Biochemist: This site on the Yqey-like protein from an unclassified Bosea mixes arginines and lysines with exposed hydrophobic side chains. How does a 92-residue minibinder cover the greasy parts while accommodating all that charge?

The target sequence is: MDTDPASTLQLRLRADLKVAMRERRAGEISCLRSLIAAIDNAQAVPLGELHQAYVVRQFGDDAVEVPRKALSDAELTGLIDREISDRTAAARELRELGQAERAARLTEEVAVIDRYVSARR

The starting binder is: SNKQLALNNGLTQLGGYLVEHPDLNDAVLEALKDLKEFFKEELEAYGKSIDDYPDVDDKLDELIEKADNGEEVEADDFVDIFDEVEDEVMAL

Structure prediction before any mutation:
């Protein structure tokens, strides 16, 4: 059930990731993976020693149920803005180092993330 | 619940394999095996067996064998079987 902004966005992101995988859009795949992970990490609640079990996650690797916190609209917007800002800064640094192809990939990822800036539609 | 989180993590892991190894059947093989084990574990938690889901079991085994033999498994096929497993697990 999509009862909060983060859950709604994650459903959209998962659907878009599946499309990107079918179409082999490597840059979009990488970007959507990172955004999904950032939202998951922001929802994580520290549980002391349980952090170790929580960090190792694959399909059947989740041995511990971990409580999750709801994200406000402001927290989600800030998270999305941070993902854009990090990539924009990294792209600038890569261009300064002469790594134009890598910088372009990050700029393309920013364009992907921009689609979700007003994503709570 | 944690099963939706595990599915999200598995989907993003496969996406990573496709980015890093777009033509490597070994990465797809491991992802398919992991998906099958996840399905079996979730079913077992509800007292069920993968034998109760022969269409999904057969398709997983078909794709695993294909990848194991070095044949290319299309991303469409993986996403389709992932969707089927996801649907069954979320219905538990």
């Amino acid at each position: 059930m999509d009862t909060d902004p983060a859950s709604t966005l994650q459903l959209r992101l998962r659907a878009d990731l599946k499309v990107a995988m079918r179409e082999r859009r490597a840059g979009e795949i990488s970007c959507l993976r990172s955004l999904i992970a950032a939202i998951d990490n922001a929802q994580a609640v520290p549980l002391g020693e349980l952090h170790q079990a929580y960090v190792v996650r694959q399909f059947g690797d989740d041995a511990v149920e971990v409580p999750r916190k709801a994200l406000s609209d402001a927290e989600l917007t800030g998270l999305i803005d941070r993902e854009i800002s990090d990539r924009t800064a990294a792209a600038r640094e890569l261009r300064e180092l002469g790594q134009a192809e890598r910088a372009a990939r990050l700029t393309e990822e920013v364009a992907v993330i921009d689609r979700y800036v007003s994503a709570r539609r | 619940s944690n099963k939706q989180l595990a599915l999200n993590n598995g989907l993003t892991q496969l996406g990573g394999y496709l980015v890093e190894h777009p033509d490597l059947n070994d990465a797809v093989l491991e992802a398919l095996k992991d998906l099958k084990e996840f399905f079996k574990e979730e079913l077992e938690a509800y007292g069920k067996s993968i034998d109760d889901y022969p269409d999904v079991d057969d398709k997983l085994d078909e794709l695993i064998e294909k990848a194991d033999n070095g044949e290319e498994v299309e991303a469409d096929d993986f996403v389709d079987i992932f969707d089927e497993v996801e649907d069954e697990v979320m219905a538990l």

Structural biologist: Mainly with its first and fourth helices, which face a largely helical surface. All the structures and effects here are computational predictions, assessed at the interface rather than measured. Each trial mutates the parent sequence, meaning the best binder so far.

Biochemist: Take D34→L, in binder helix 2. The aspartate rests against target F59.

Structural biologist: It ranks about the same, so the parent stays. The leucine finds no stable partner, despite the aromatic ring nearby.

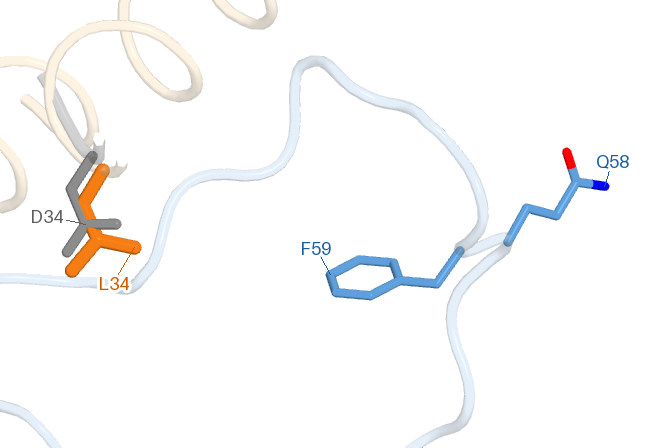
D34→L near target Q58 and F59, with the old side chain gray, the new one orange and target residues blue. In every panel, a dashed line is a polar contact in that particular model; only those that persist from model to model count as bonds in the text.

Biochemist: What about L5→W in helix 1, where the leucine lies against target D40?

Structural biologist: The ranking hardly moves, and leucine stays. Tryptophan hydrogen-bonds to target Q43 and packs against Q43, A44 and R68, apparently trading one adequate arrangement for another.

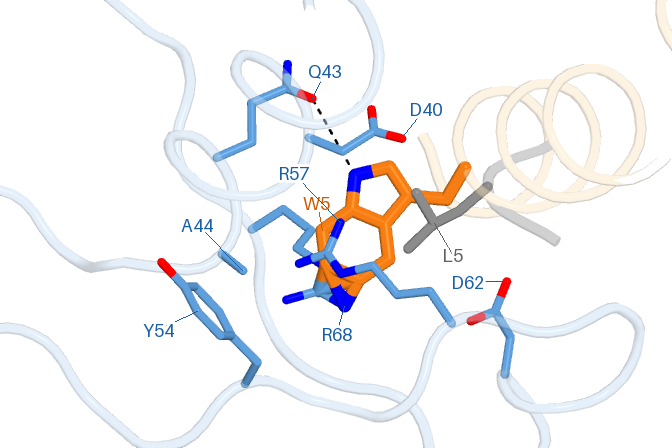
L5→W with surrounding target residues, including D40, Q43, A44 and R68.

Biochemist: And A6→Y? This helix 1 alanine only grazes target F59.

Structural biologist: It comes out level and is not kept. The tyrosine makes no lasting contact. Binder Q4 and L7 pick up target R14, while binder D76 and D83 lose some contact with the target.

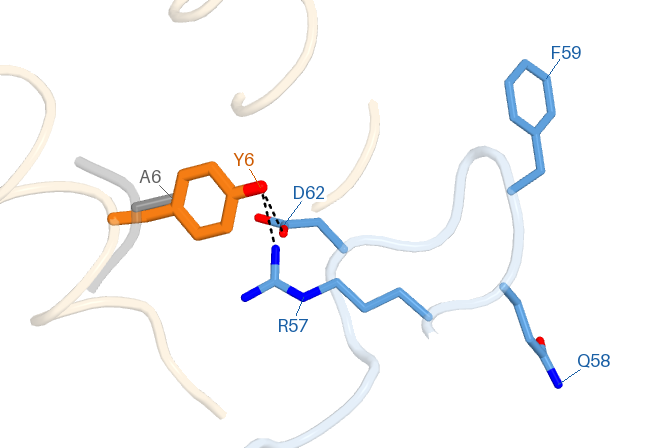
A6→Y beside target R57, Q58, F59 and D62.

Biochemist: Q4→R changes a helix 1 glutamine that just brushes target R14.

Structural biologist: There is no real change, and glutamine remains. The arginine puts positive charge near R14, but perhaps solvent softens the repulsion.

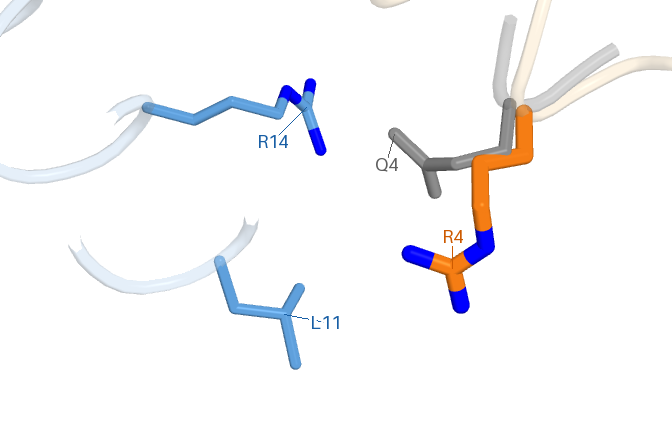
Q4→R near target L11 and R14.

Biochemist: How does L11→D fare? This helix 1 leucine nestles among target R14, L17, K18 and M21.

Structural biologist: It ranks lower and is dropped. No reliable bound arrangement emerges. Despite the positive neighbors, this spot probably needs a nonpolar group against L17, M21 and the carbon stems of R14 and K18.

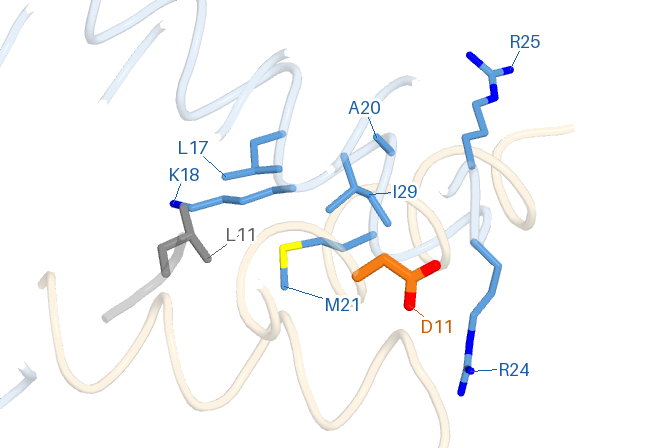
L11→D laid onto the earlier design's pose, with target residues including L17, K18 and M21.

Biochemist: N9→Q lengthens a helix 1 side chain that scarcely reaches target R57.

Structural biologist: The result is a tie, so the parent stands. Glutamine packs on R57 and hydrogen-bonds to the backbone of target R57 and Q58. However, binder E41 comes near the like-charged target D62, which may offset that.

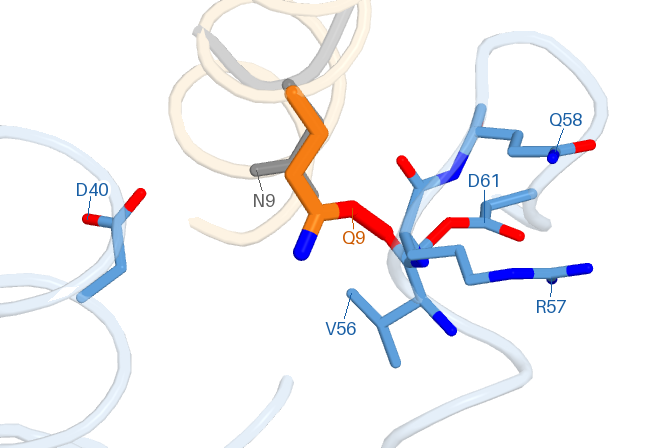
N9→Q with target D40, V56, R57, Q58 and D61.

Biochemist: And Q13→M, in the same helix? The glutamine makes only glancing contact with target R33 and Q58.

Structural biologist: It ranks alongside the parent and is set aside. Methionine settles on nothing, so the added hydrophobicity seems to go unused.

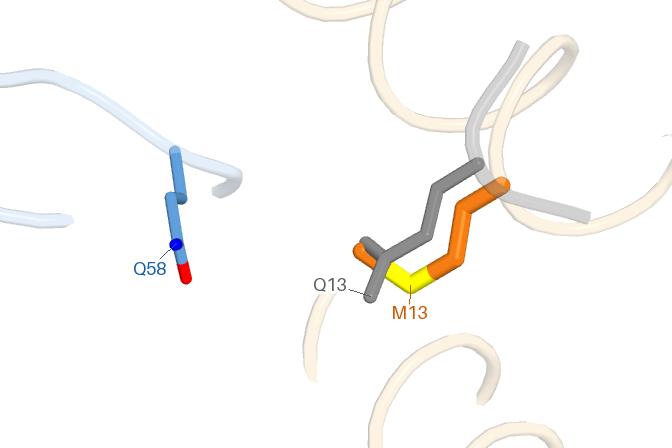
Q13→M beside target Q58.

Biochemist: P22→D falls in the loop after helix 1, where the proline has no consistent target contact.

Structural biologist: This ranks higher and becomes the parent sequence. The aspartate has no steady partner in this model either. Binder Q4 gains a hydrogen bond to target R14 and binder L7 packs against it, while binder D76 and D83 lose some contact with target R22. Similar changes accompany A6→Y, so they don't explain the gain. A more flexible loop, or negative charge near a positive surface, might contribute.

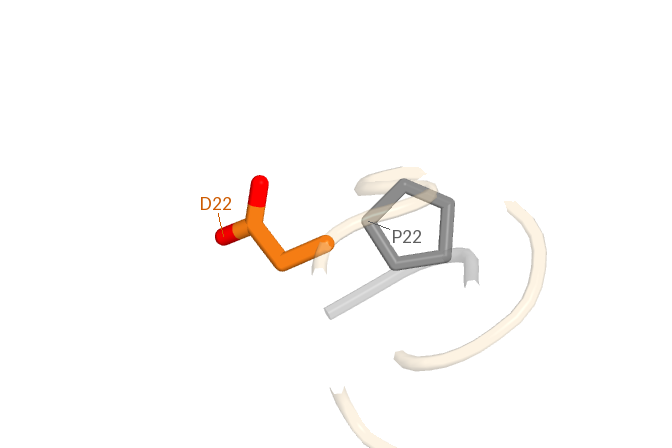
P22→D with the old binder laid onto the new pose, and no target residue close enough to draw.

Biochemist: What of V79→I in helix 4? The valine sits against target K18, M21 and R22.

Structural biologist: It ranks higher, and the parent now carries P22→D/V79→I. Isoleucine touches the same residues, so its extra carbon probably fills the space more snugly. In this parent's model, binder D22 also reaches target R24 through a salt bridge and a backbone hydrogen bond.

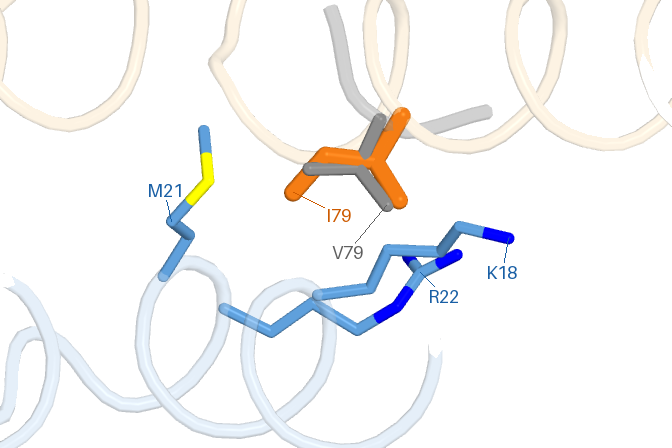
V79→I against target K18, M21 and R22.

Biochemist: M90→R alters a helix 4 methionine that only skims target L11.

Structural biologist: The design ranks far lower, so methionine stays. Arginine finds no steady partner, and binder Q4 and L7 lose target R14. The mutated residue's contacts say little, but extra positive charge may be unwelcome here, or methionine may support the binder's fold.

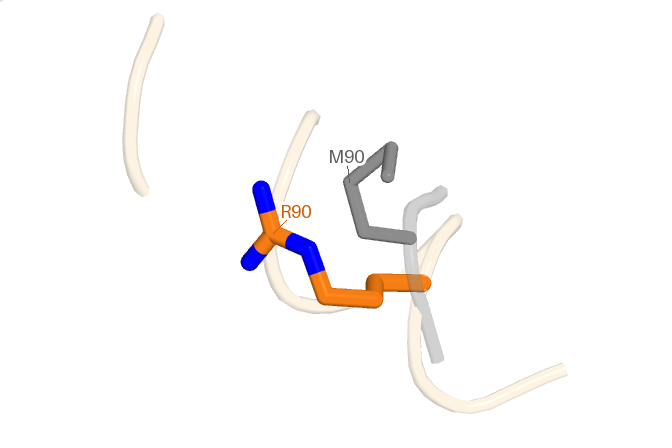
M90→R with the old binder laid onto the new pose, and no target residue close enough to draw.

Biochemist: Consider L18→I, in helix 1. The leucine packs against target M21 and R24.

Structural biologist: It falls far below the parent and is discarded. Isoleucine keeps M21 but not R24, the binder shifts, and binder Q4 and L7 again let go of target R14. Leucine's particular shape may matter for seating the helix.

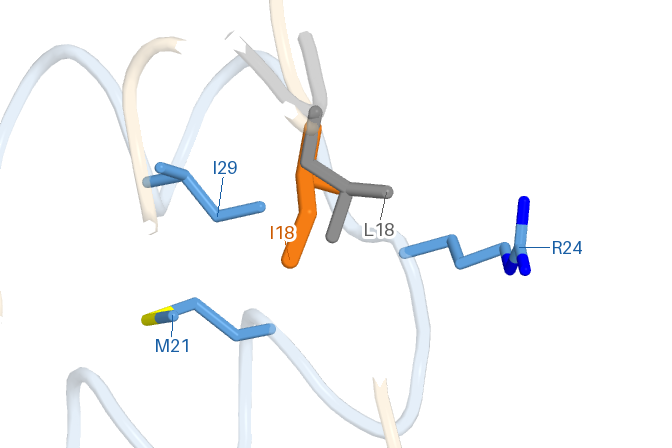
L18→I with target M21, R24 and I29.

Biochemist: And T12→I? This helix 1 threonine lies against target R33 and I36, with a backbone hydrogen bond to R33.

Structural biologist: That ranks much lower, and threonine is retained. The local contacts survive, but the binder moves, losing the hydrogen bond from its N8 to target D40 and the Q4 and L7 contacts. The larger side chain plausibly nudges the helix out of place.

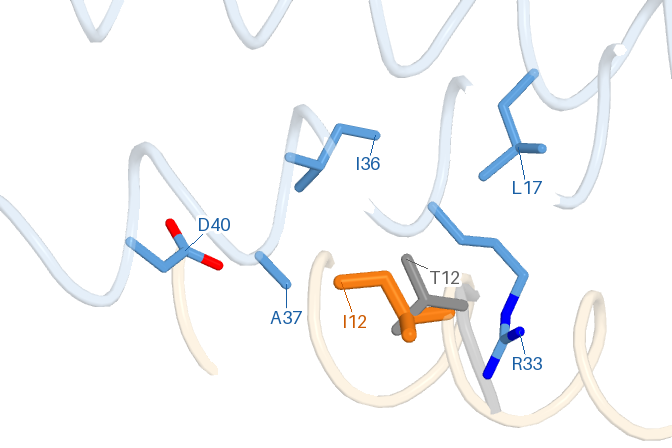
T12→I among target L17, R33, I36, A37 and D40.

Biochemist: L18→M puts a flexible chain where leucine meets target M21 and R24.

Structural biologist: It too ranks far lower and is left behind. Methionine touches both residues, yet the pose shifts and binder Q4, L7 and N8 lose contacts. Simply reaching R24 seems insufficient.

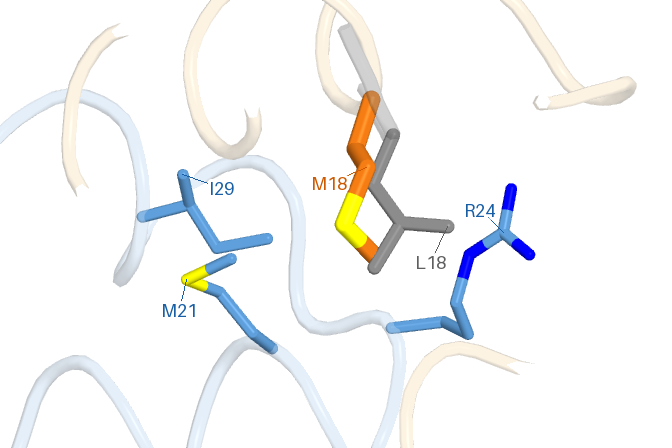
L18→M with target M21, R24 and I29.

Biochemist: What does L18→Y do, with a ring replacing that leucine against target M21 and R24?

Structural biologist: The ranking drops steeply, and the parent is unchanged. Tyrosine contacts only M21, and binder N8 comes off target I36. With differently branched, straight and aromatic replacements all ranking lower, I infer a close shape requirement.

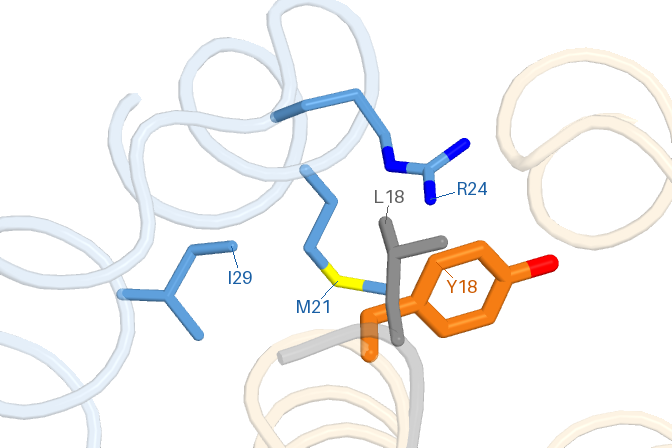
L18→Y with target M21, R24 and I29.

Biochemist: E86→A changes a helix 4 glutamate that forms salt bridges with target R14 and K18.

Structural biologist: It ranks far lower, so glutamate stays. Alanine makes no stable contact, and the binder shifts, with its D34 and L35 meeting target F59. The salt bridges probably help hold the orientation.

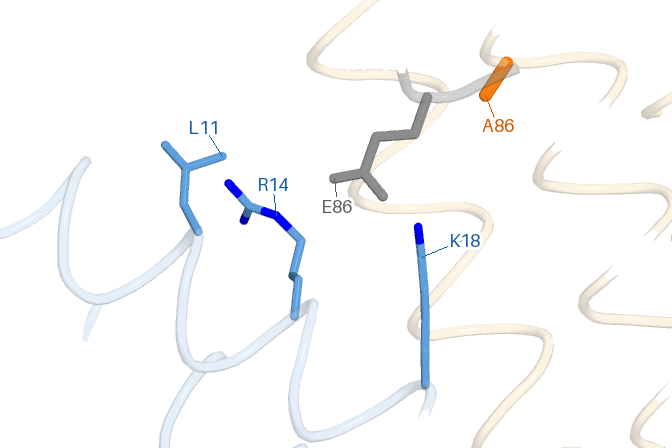
E86→A near target L11, R14 and K18.

Biochemist: How about L11→F, at the binder leucine surrounded by target R14, L17, K18 and M21?

Structural biologist: It lands far below the parent and is not adopted. The prediction yields no dependable pose. Phenylalanine is hydrophobic, but its rigid ring may be too bulky for this space.

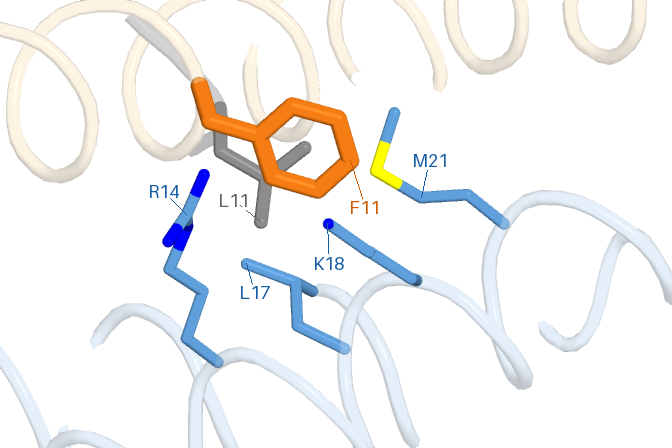
L11→F with target R14, L17, K18 and M21.

Biochemist: And D83→W in helix 4? The aspartate packs on target K18 and pairs with the charges of K18 and R22.

Structural biologist: Much lower, with no convincing placement on the target, so aspartate remains. The mutation both removes a complementary charge and adds bulk, and either could be responsible.

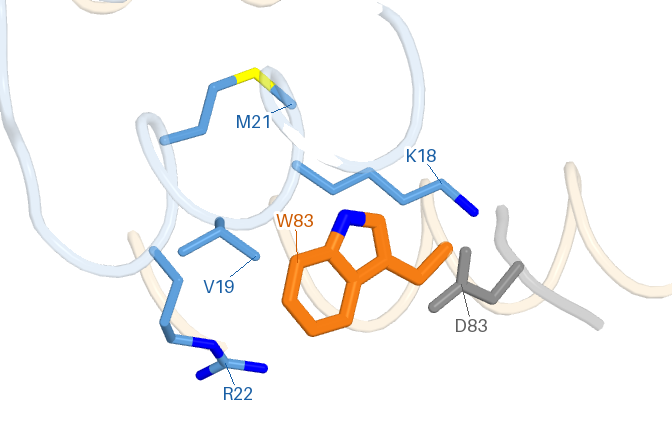
D83→W beside target K18, V19, M21 and R22.

Biochemist: L7→F changes the helix 1 leucine that leans on target R14.

Structural biologist: This ranks far lower and is rejected. The ring packs on target F59 instead, as do binder D34, L35 and F38. The pose shifts, and binder L18 and D22 lose contacts with target R24. Engaging F59 seems to come at the expense of a better arrangement.

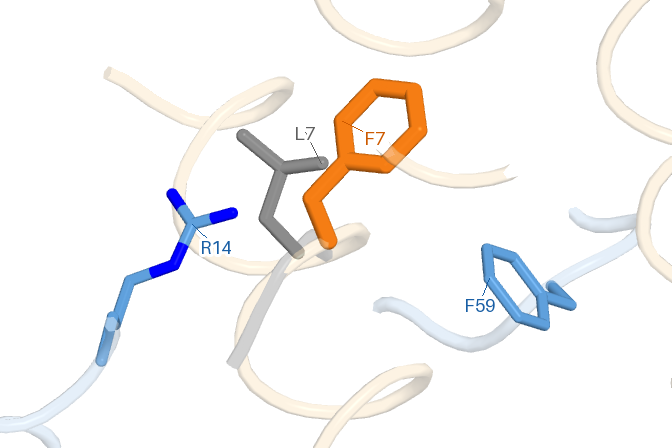
L7→F with target R14 and F59.

Biochemist: What happens with L11→M, at the leucine contacting target R14, L17, K18 and M21?

Structural biologist: The ranking is far lower, so leucine stays. Methionine touches the same residues, but binder L18 and D22 lose target R24. Together with the aspartate and phenylalanine results, this suggests the position needs leucine's shape as well as its hydrophobicity.

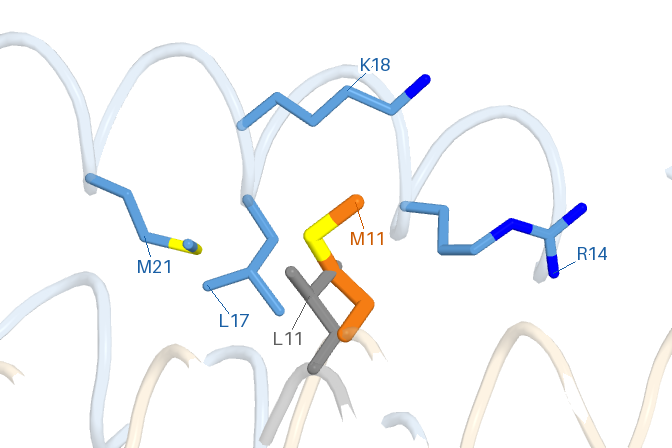
L11→M with target R14, L17, K18 and M21.

Biochemist: Which design is best overall?

Structural biologist: The one carrying P22→D/V79→I. It ranks far higher than the start, and its interface is confidently predicted.

Its sequence is: SNKQLALNNGLTQLGGYLVEHDDLNDAVLEALKDLKEFFKEELEAYGKSIDDYPDVDDKLDELIEKADNGEEVEADDFIDIFDEVEDEVMAL

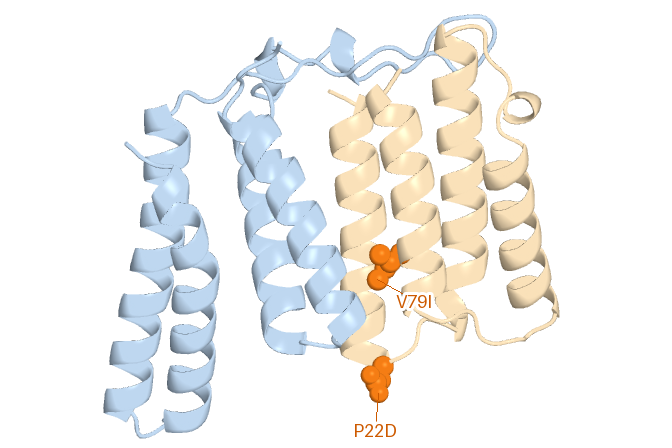
The final complex, with the target pale blue, the binder pale orange and side chains that differ from the start as orange spheres.

Biochemist: So what does this target want from a binder?

Structural biologist: The predictions favor closely fitted aliphatic side chains around target M21: leucines at binder positions 11 and 18, and isoleucine at 79. Along helix 1, they also favor leucine at 7 against target R14, and the small threonine at 12 against target R33 and I36.

Around that patch, they favor acids. Binder E86 pairs with target R14 and K18, and binder D83 with target K18 and R22. Binder D76 and D80 also meet R22, though neither is tested. Aspartate is preferred to proline at binder position 22, near target R24.

The things to avoid are reshaping those leucines, putting charge at 11, enlarging 12, removing the acids at 83 and 86, and placing arginine at 90. The mutations tried at binder positions 4, 5, 6, 9, 13 and 34 make little difference in the starting design, and additional contacts alone do not imply stronger predicted binding.